Q: How can a nanobody grip a site that mixes exposed loop backbone, which needs hydrogen-bond partners, with hydrophobic side chains on helices and loops? The target is a Rhizobiaceae nucleotidyltransferase.

Target sequence: MTLIRLTPEGDDLWPFEMDDRLAAIDGFMYAVGVERYWIAGGYFRDQEAGIPFKDIDVFIPGSDPLPNDGSCIRYDLASAAVATIAGAEVNFIRLFHAHTLETVLKRMDIGICQIGRDRVEGTVVTQAYLDDVTNRTLTLMTRPETEADFDHIKRVKAKFPEHKVVCAFP

Starting nanobody: ELQLVESGGGLVQAGGSLTVSCAASGRSTSVSNLGWSRQAPGKERELVAVINYFSVPKYADTVKGRFTISRDNAKNTLYLQMNSLKPEDTAMYYCYATDVTQSFKAYWGQGTQVTVSG

Predicted starting complex, target first:
Amino acid sequence: MTLIRLTPEGDDLWPFEMDDRLAAIDGFMYAVGVERYWIAGGYFRDQEAGIPFKDIDVFIPGSDPLPNDGSCIRYDLASAAVATIAGAEVNFIRLFHAHTLETVLKRMDIGICQIGRDRVEGTVVTQAYLDDVTNRTLTLMTRPETEADFDHIKRVKAKFPEHKVVCAFP
Amino acid sequence: ELQLVESGGGLVQAGGSLTVSCAASGRSTSVSNLGWSRQAPGKERELVAVINYFSVPKYADTVKGRFTISRDNAKNTLYLQMNSLKPEDTAMYYCYATDVTQSFKAYWGQGTQVTVSG
């Protein structure tokens, strides 16, 4: 799957907007010596859709250390830690076996969530993200199995009530 | 080969209202950022309003609260509703589109003149 760079809204014609939260996260990651990370999912989805976000998910390659500036909880497929940065709840997430932004986005269960920021490439999305925006859908990329899967779908549906839930699988 | 054609410009008295339209043809603009710029004689072209592919608008401070940008993806058409018009709003208004997947290519219309007297 090829990631698609979004054209920056008014980048050549509109003044640069400073995102103090992203700048603060970049500063924090520099201070703790983490060079590779991506911000992905709900924060950018909600910013693009003009709706309030809840938290900011920062993804770290599965081979790299997780910043331990909060509690660290180990799950079967991930490790996570939490911090407050610039007034926002930030979740540091290391997905085992996810080593690129593409693999991070591909693991996201709903097409409209497959948006992230690469510090070099800028804002990038999958075709599933663009299809969900264009068609007003919430495409389930994988079959939901757990209570957490269904809860996530409910939360996203509540944010996009006019988008119809569809499946990418039989 | 996306083509943009503005319409609806004209002469209006200060305090009045006017809607300009931009019809797109050749392909869909549903995954495009759309916008309006304007250029008054002797001035640089300035961005007036943009509306992204989620239909989320942004406005220049000089028009905020008076102008409303909107898009109708089914009709492939962009609108700018201009209320409480002032003589300083007099300009040629240009529609533009950028494909969210081709960041180096912007399409511009030929413009429609808006003249505010008074």

A: We can compare mutants, each built on the running best, numbering both chains sequentially. All structures and binding outcomes here are computed rather than measured.

Q: In the binder's CDR3, Ser103 hydrogen-bonds through its backbone to target Thr7. What does Ser103 to Ile do?

A: Predicted affinity is about the same, so Ser stays. Ile makes no lasting contact, suggesting that bond contributes little.

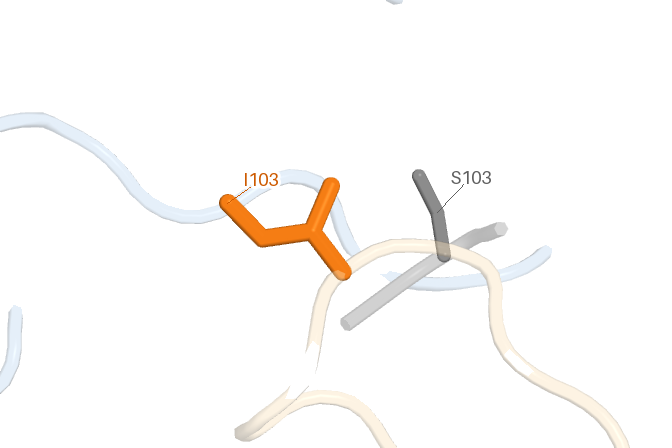
Ser103 to Ile, with the old side chain in gray overlaid on the new in orange; target residues, otherwise blue, are too distant to appear. These views use one predicted model apiece and draw its polar contacts as dashes; a bond that most other predictions lack is treated as absent in the text.

Q: What about Thr98 to Tyr, Val100 to Leu and Ser103 to Gly together? Thr98 grazes target Thr7, the other two hydrogen-bond to it, and Val100 also touches target Leu6.

A: Predicted affinity rises, making this the running best. The binder shifts, giving up several bonds to target Thr7. Tyr98 now bonds to the target backbone at Arg5 and Thr7 and lies along Leu6 to Pro8, Leu100 bridges target Leu6 and Leu130, and Gly103 sits free. The new contacts plausibly help, though no change is isolated.

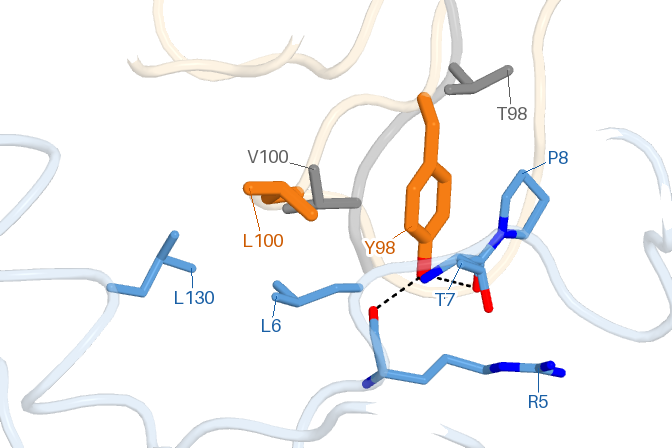
Thr98 to Tyr and Val100 to Leu, with target Arg5 to Pro8 and Leu130.

Q: Tyr59 in CDR2 has no stable contact. And Tyr59 to Ile?

A: Predicted binding holds level, and Tyr stays. Ile doesn't engage the target either.

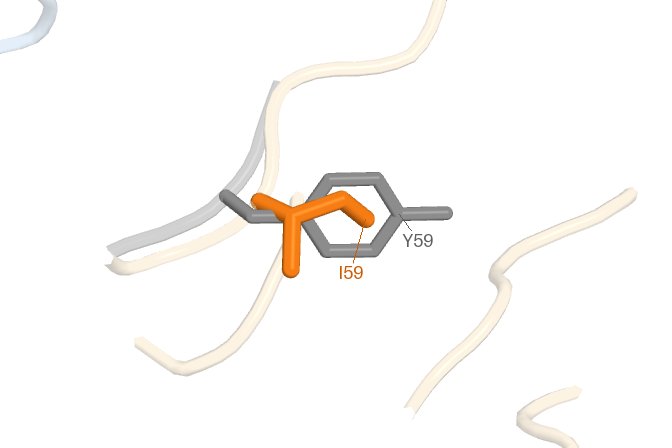
Tyr59 to Ile, with no target residue near enough to show.

Q: Binder Asn33 bonds to the target backbone at Leu6, between Tyr98's partners. How do Asn33 to Tyr and Tyr98 to Arg fare?

A: This mutant is predicted to bind more weakly. Tyr33 reaches target Trp14 and Glu48, and Arg98 forms a salt bridge with target Asp11, but these apparently cannot replace the backbone bonds.

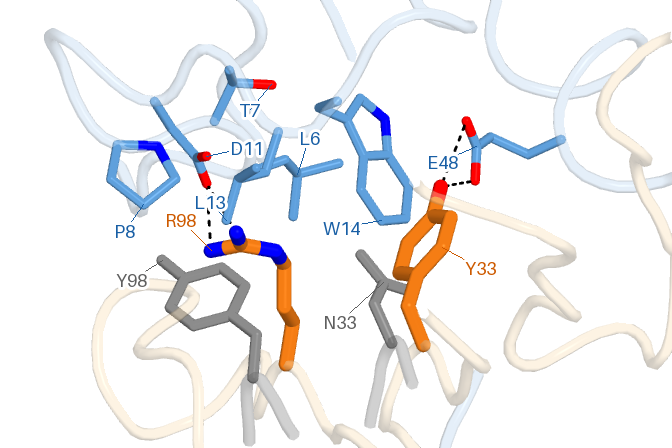
Asn33 to Tyr and Tyr98 to Arg, near target Leu6, Asp11, Trp14 and Glu48.

Q: And Val50 to Gly with Phe54 to Tyr? Val50 rests on target Trp14, and Phe54 on target Glu48, Ala49, Val133 and Phe160.

A: Predicted affinity falls. Gly50 hardly reaches Trp14, and Tyr54 keeps only Ala49 and Phe160. Either loss of packing could be responsible.

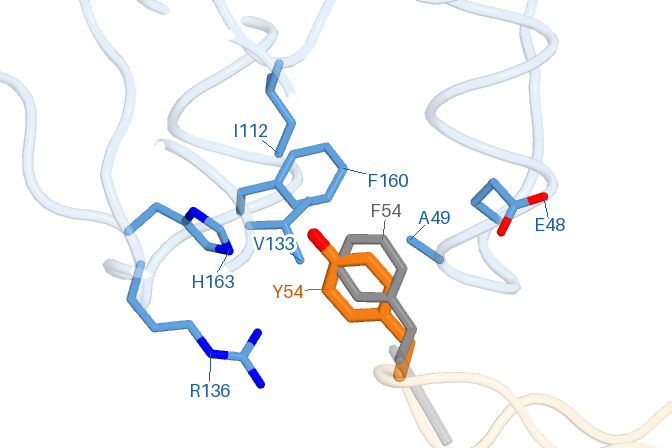
Phe54 to Tyr, among target Glu48, Ala49, Val133 and Phe160.

Q: Neither Tyr96 nor Thr101 now holds the target steadily. What of Tyr96 to Val with Thr101 to Asp?

A: Weaker binding is predicted. Neither replacement makes steady contact, but Asn33 and Tyr98 lose their bonds to the backbone of target Leu6 and Arg5, suggesting an indirect effect.

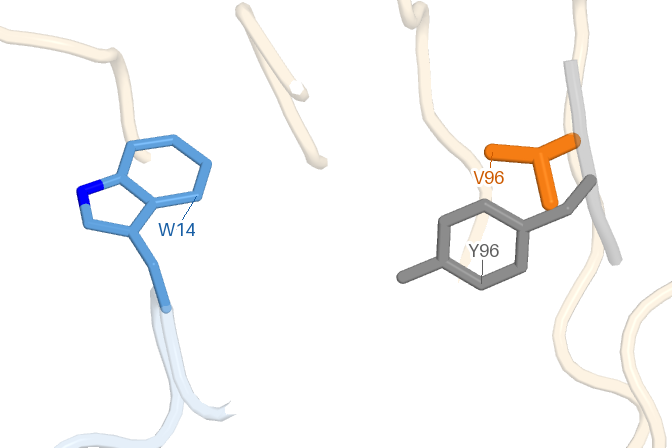
Tyr96 to Val, with target Trp14.

Q: Suppose that same free position goes from Thr101 to Trp?

A: Predicted affinity falls, although Trp touches and hydrogen-bonds to target Thr134. The contacts don't explain this.

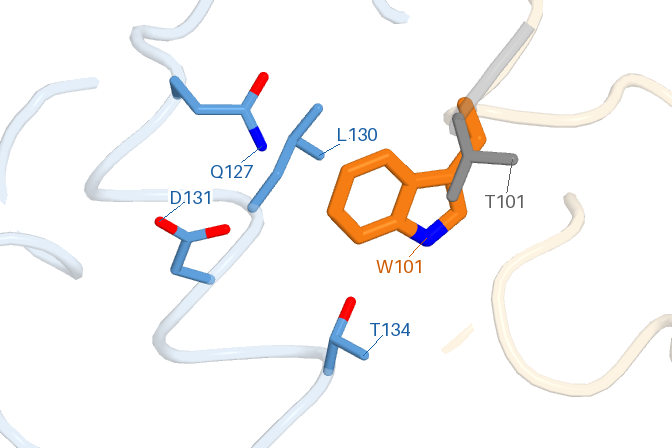
Thr101 to Trp, near target Gln127, Leu130, Asp131 and Thr134.

Q: Binder Tyr53 touches target Leu6, Tyr129 and Val133, and hydrogen-bonds to Glu48 and Tyr129. What about Tyr53 to Ile, plus the unengaged Tyr59 to Trp?

A: The pair is predicted to bind more tightly and becomes the running best. Ile53 keeps only Val133 and Trp59 stays unengaged, but Phe54 gains target Ile112 and Tyr96 gains target Trp14. A smaller residue at 53 may let its neighbour settle deeper.

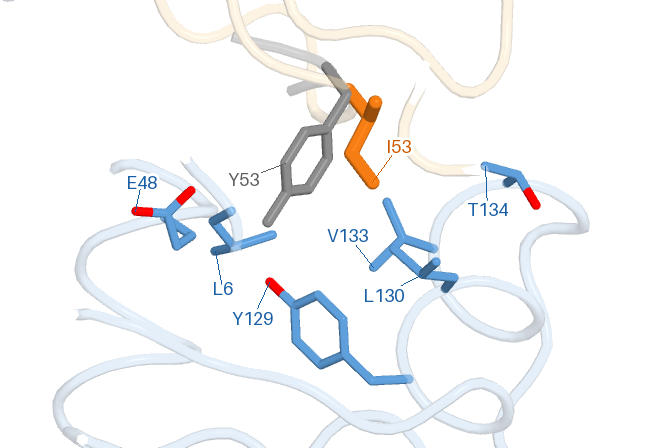
Tyr53 to Ile, with target Leu6, Glu48, Tyr129 and Val133.

Q: Leu100 lies against target Leu6 and Leu130. What follows from Leu100 to Trp?

A: Predicted affinity falls sharply. No reliable pose emerges, so crowding by the large ring is only a guess.

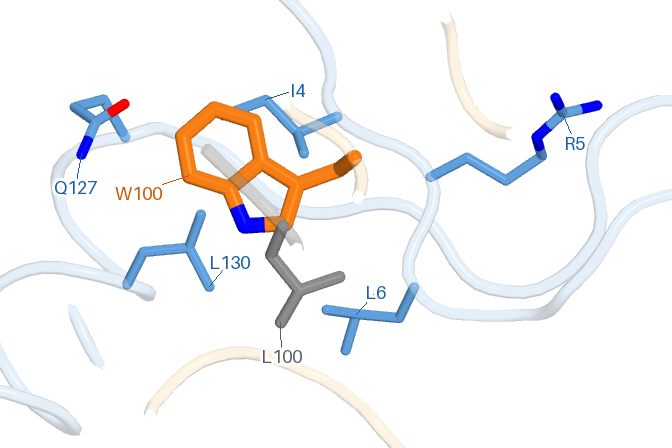
Leu100 to Trp, near target Ile4, Leu6 and Leu130.

Q: And the isomer swaps Ile53 to Leu and Leu100 to Ile? Ile53 meets target Val133, while Leu100 spans the two target leucines.

A: The mutant is predicted to bind more weakly. Leu53 retains Val133, but Ile100 loses Leu6, and the binder's packing against target Ile112 and Tyr96's against Trp14 lapse. Branching seems to matter even at equal size.

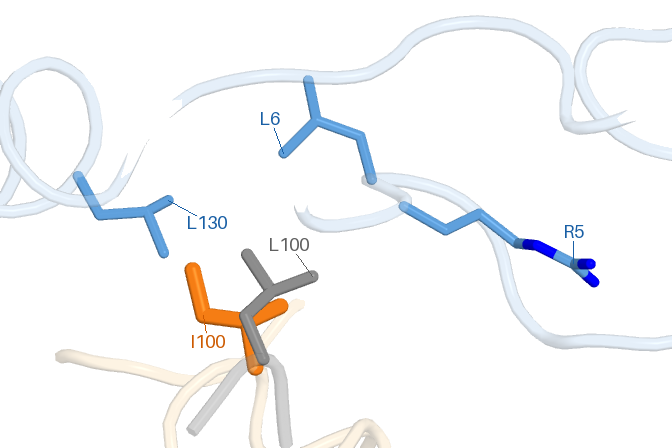
Leu100 to Ile, with target Arg5, Leu6 and Leu130.

Q: Phe104 in CDR3 just brushes target Glu9. What does Phe104 to Gly do?

A: Predicted affinity rises, and Gly104 joins the running best. It has no stable contact to explain the gain; perhaps the loop settles more easily.

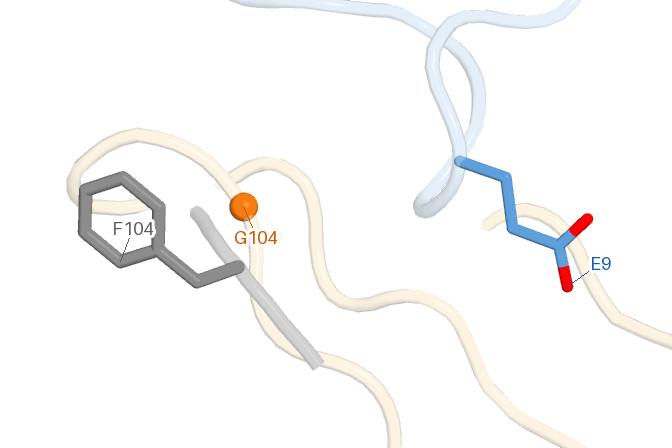
Phe104 to Gly, with target Glu9.

Q: Tyr98 lines target Arg5 to Pro8, bonding to the backbone. What about Tyr98 to Arg alone?

A: Much weaker binding is predicted. Arg still touches Thr7 and Pro8 but lacks the backbone bonds, which probably anchor this loop.

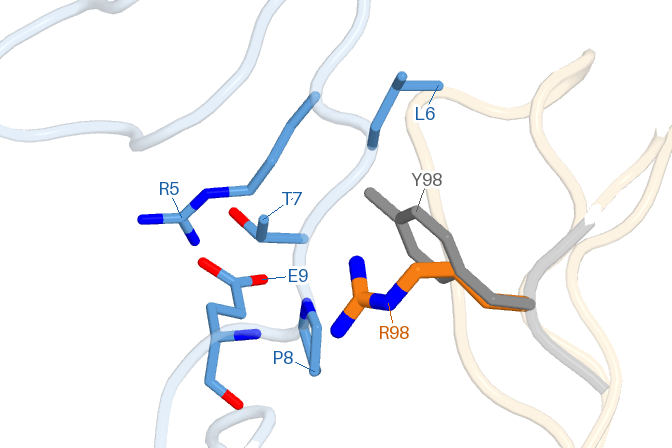
Tyr98 to Arg, beside target Arg5 to Glu9.

Q: Trp59 skims target Phe16. What if we revert Trp59 to Tyr?

A: Predicted affinity barely moves, so Trp stays. Tyr skims Phe16 too, suggesting that Ile53 supplies the gain in their earlier pairing.

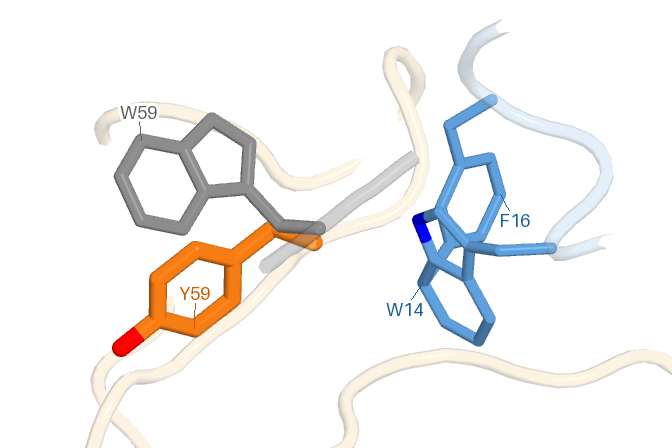
Trp59 to Tyr, with target Trp14 and Phe16.

Q: Phe54 nestles among target Glu48, Ala49, Ile112, Val133 and Phe160. How does Phe54 to Trp fare with Tyr98 to Gln, at the backbone-bonding position?

A: They are predicted to bind about as well, leaving the running best unchanged. Trp54 keeps those partners, adding target His163 and a hydrogen bond to target Tyr129. Gln98 keeps the backbone bonds with less packing. Both may be tolerated, or a gain may offset a loss.

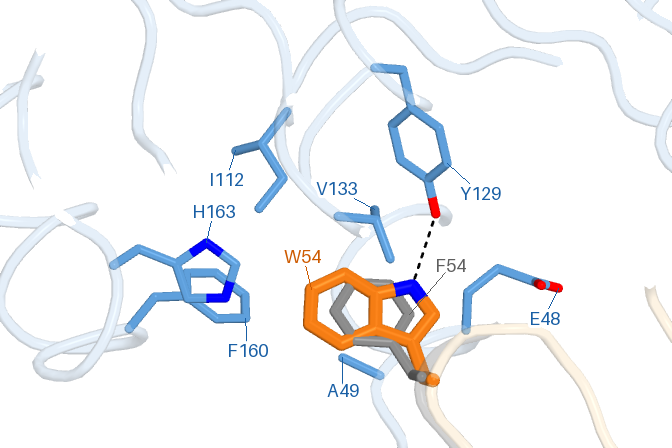
Phe54 to Trp, among target Ile112, Tyr129, Phe160 and His163.

Q: Consider Val50 to Ala, Ile53 to Asn and Ala106 to Leu. On the target, Val50 contacts Trp14 and Phe16, Ile53 meets Val133, and Ala106 grazes Pro8.

A: Predicted affinity falls. Leu106 presses against Pro8, but Ala50 loses Phe16 and polar Asn53 scarcely reaches Val133. The hydrophobic losses likely outweigh the gain.

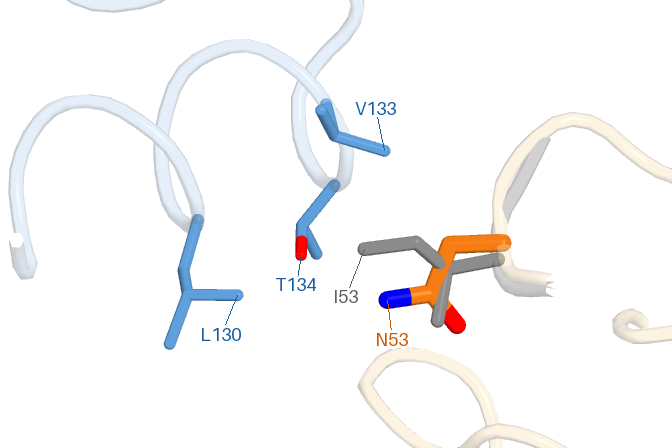
Ile53 to Asn, with target Leu130, Val133 and Thr134.

Q: What about Phe54 to Leu, Tyr96 to Phe and Gly103 to Arg? Phe54 occupies its pocket, Tyr96 brushes target Pro8 and Trp14, and Gly103 brushes target Ile4.

A: This combination is predicted to bind more weakly. Leu54 misses target Ile112 and Phe160, Phe96 has no lasting contact, and Arg103 grazes target Thr2. An underfilled pocket is one plausible cause.

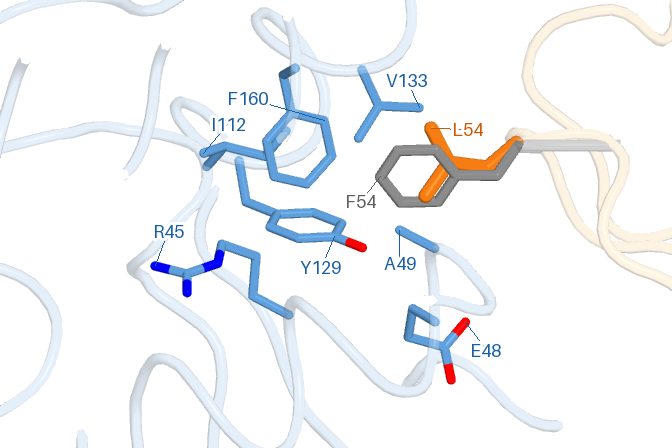
Phe54 to Leu, among target Glu48, Ala49, Ile112, Val133 and Phe160.

Q: And Phe54 to Tyr alone, in that same pocket?

A: Predicted affinity falls steeply. Tyr keeps target Glu48, Ala49 and Val133 but loses Ile112 and Phe160. Since the larger Trp fits, the likely trouble is placing a hydroxyl in hydrophobic surroundings.

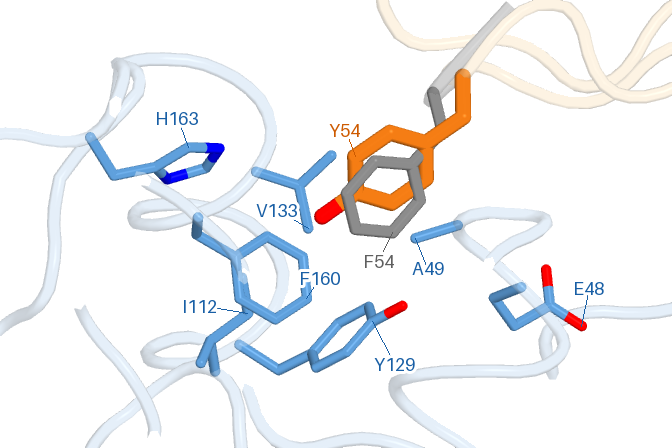
Phe54 to Tyr, among target Glu48, Ile112, Val133 and Phe160.

Q: Which design comes out best overall?

A: The one carrying Tyr53 to Ile, Tyr59 to Trp, Thr98 to Tyr, Val100 to Leu, Ser103 to Gly and Phe104 to Gly. It is predicted to bind far more tightly than the start, with a confidently modelled interface.

Its sequence: ELQLVESGGGLVQAGGSLTVSCAASGRSTSVSNLGWSRQAPGKERELVAVINIFSVPKWADTVKGRFTISRDNAKNTLYLQMNSLKPEDTAMYYCYAYDLTQGGKAYWGQGTQVTVSG

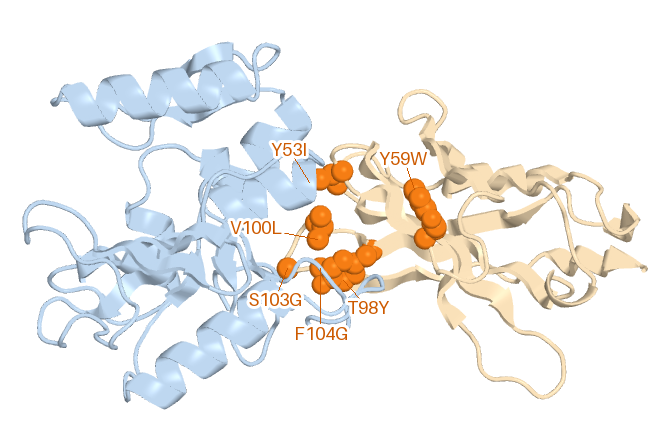
The whole complex, with the target pale blue, the binder pale orange and side chains that differ from the start as orange spheres.

Q: So what does this target want from a binder?

A: The predictions favor hydrogen bonds to the target backbone from Arg5 to Thr7, supplied by binder Asn33 and Tyr98, and an aromatic Phe54 reaching target Ile112 and Phe160. Trp54 with Gln98 is a comparable pairing. Around these, they favor medium-sized aliphatic residues: Val50 on target Trp14 and Phe16, Ile53 on target Val133, and Leu100 across target Leu6 and Leu130. Gly suits binder position 104, while 59 is tolerant.

They most strongly disfavor Tyr54, Arg98 and Trp100 in the binder, and also disfavor Trp101. Shrinking Val50 or putting Asn at 53 looks unhelpful too, though that evidence comes only from combined changes.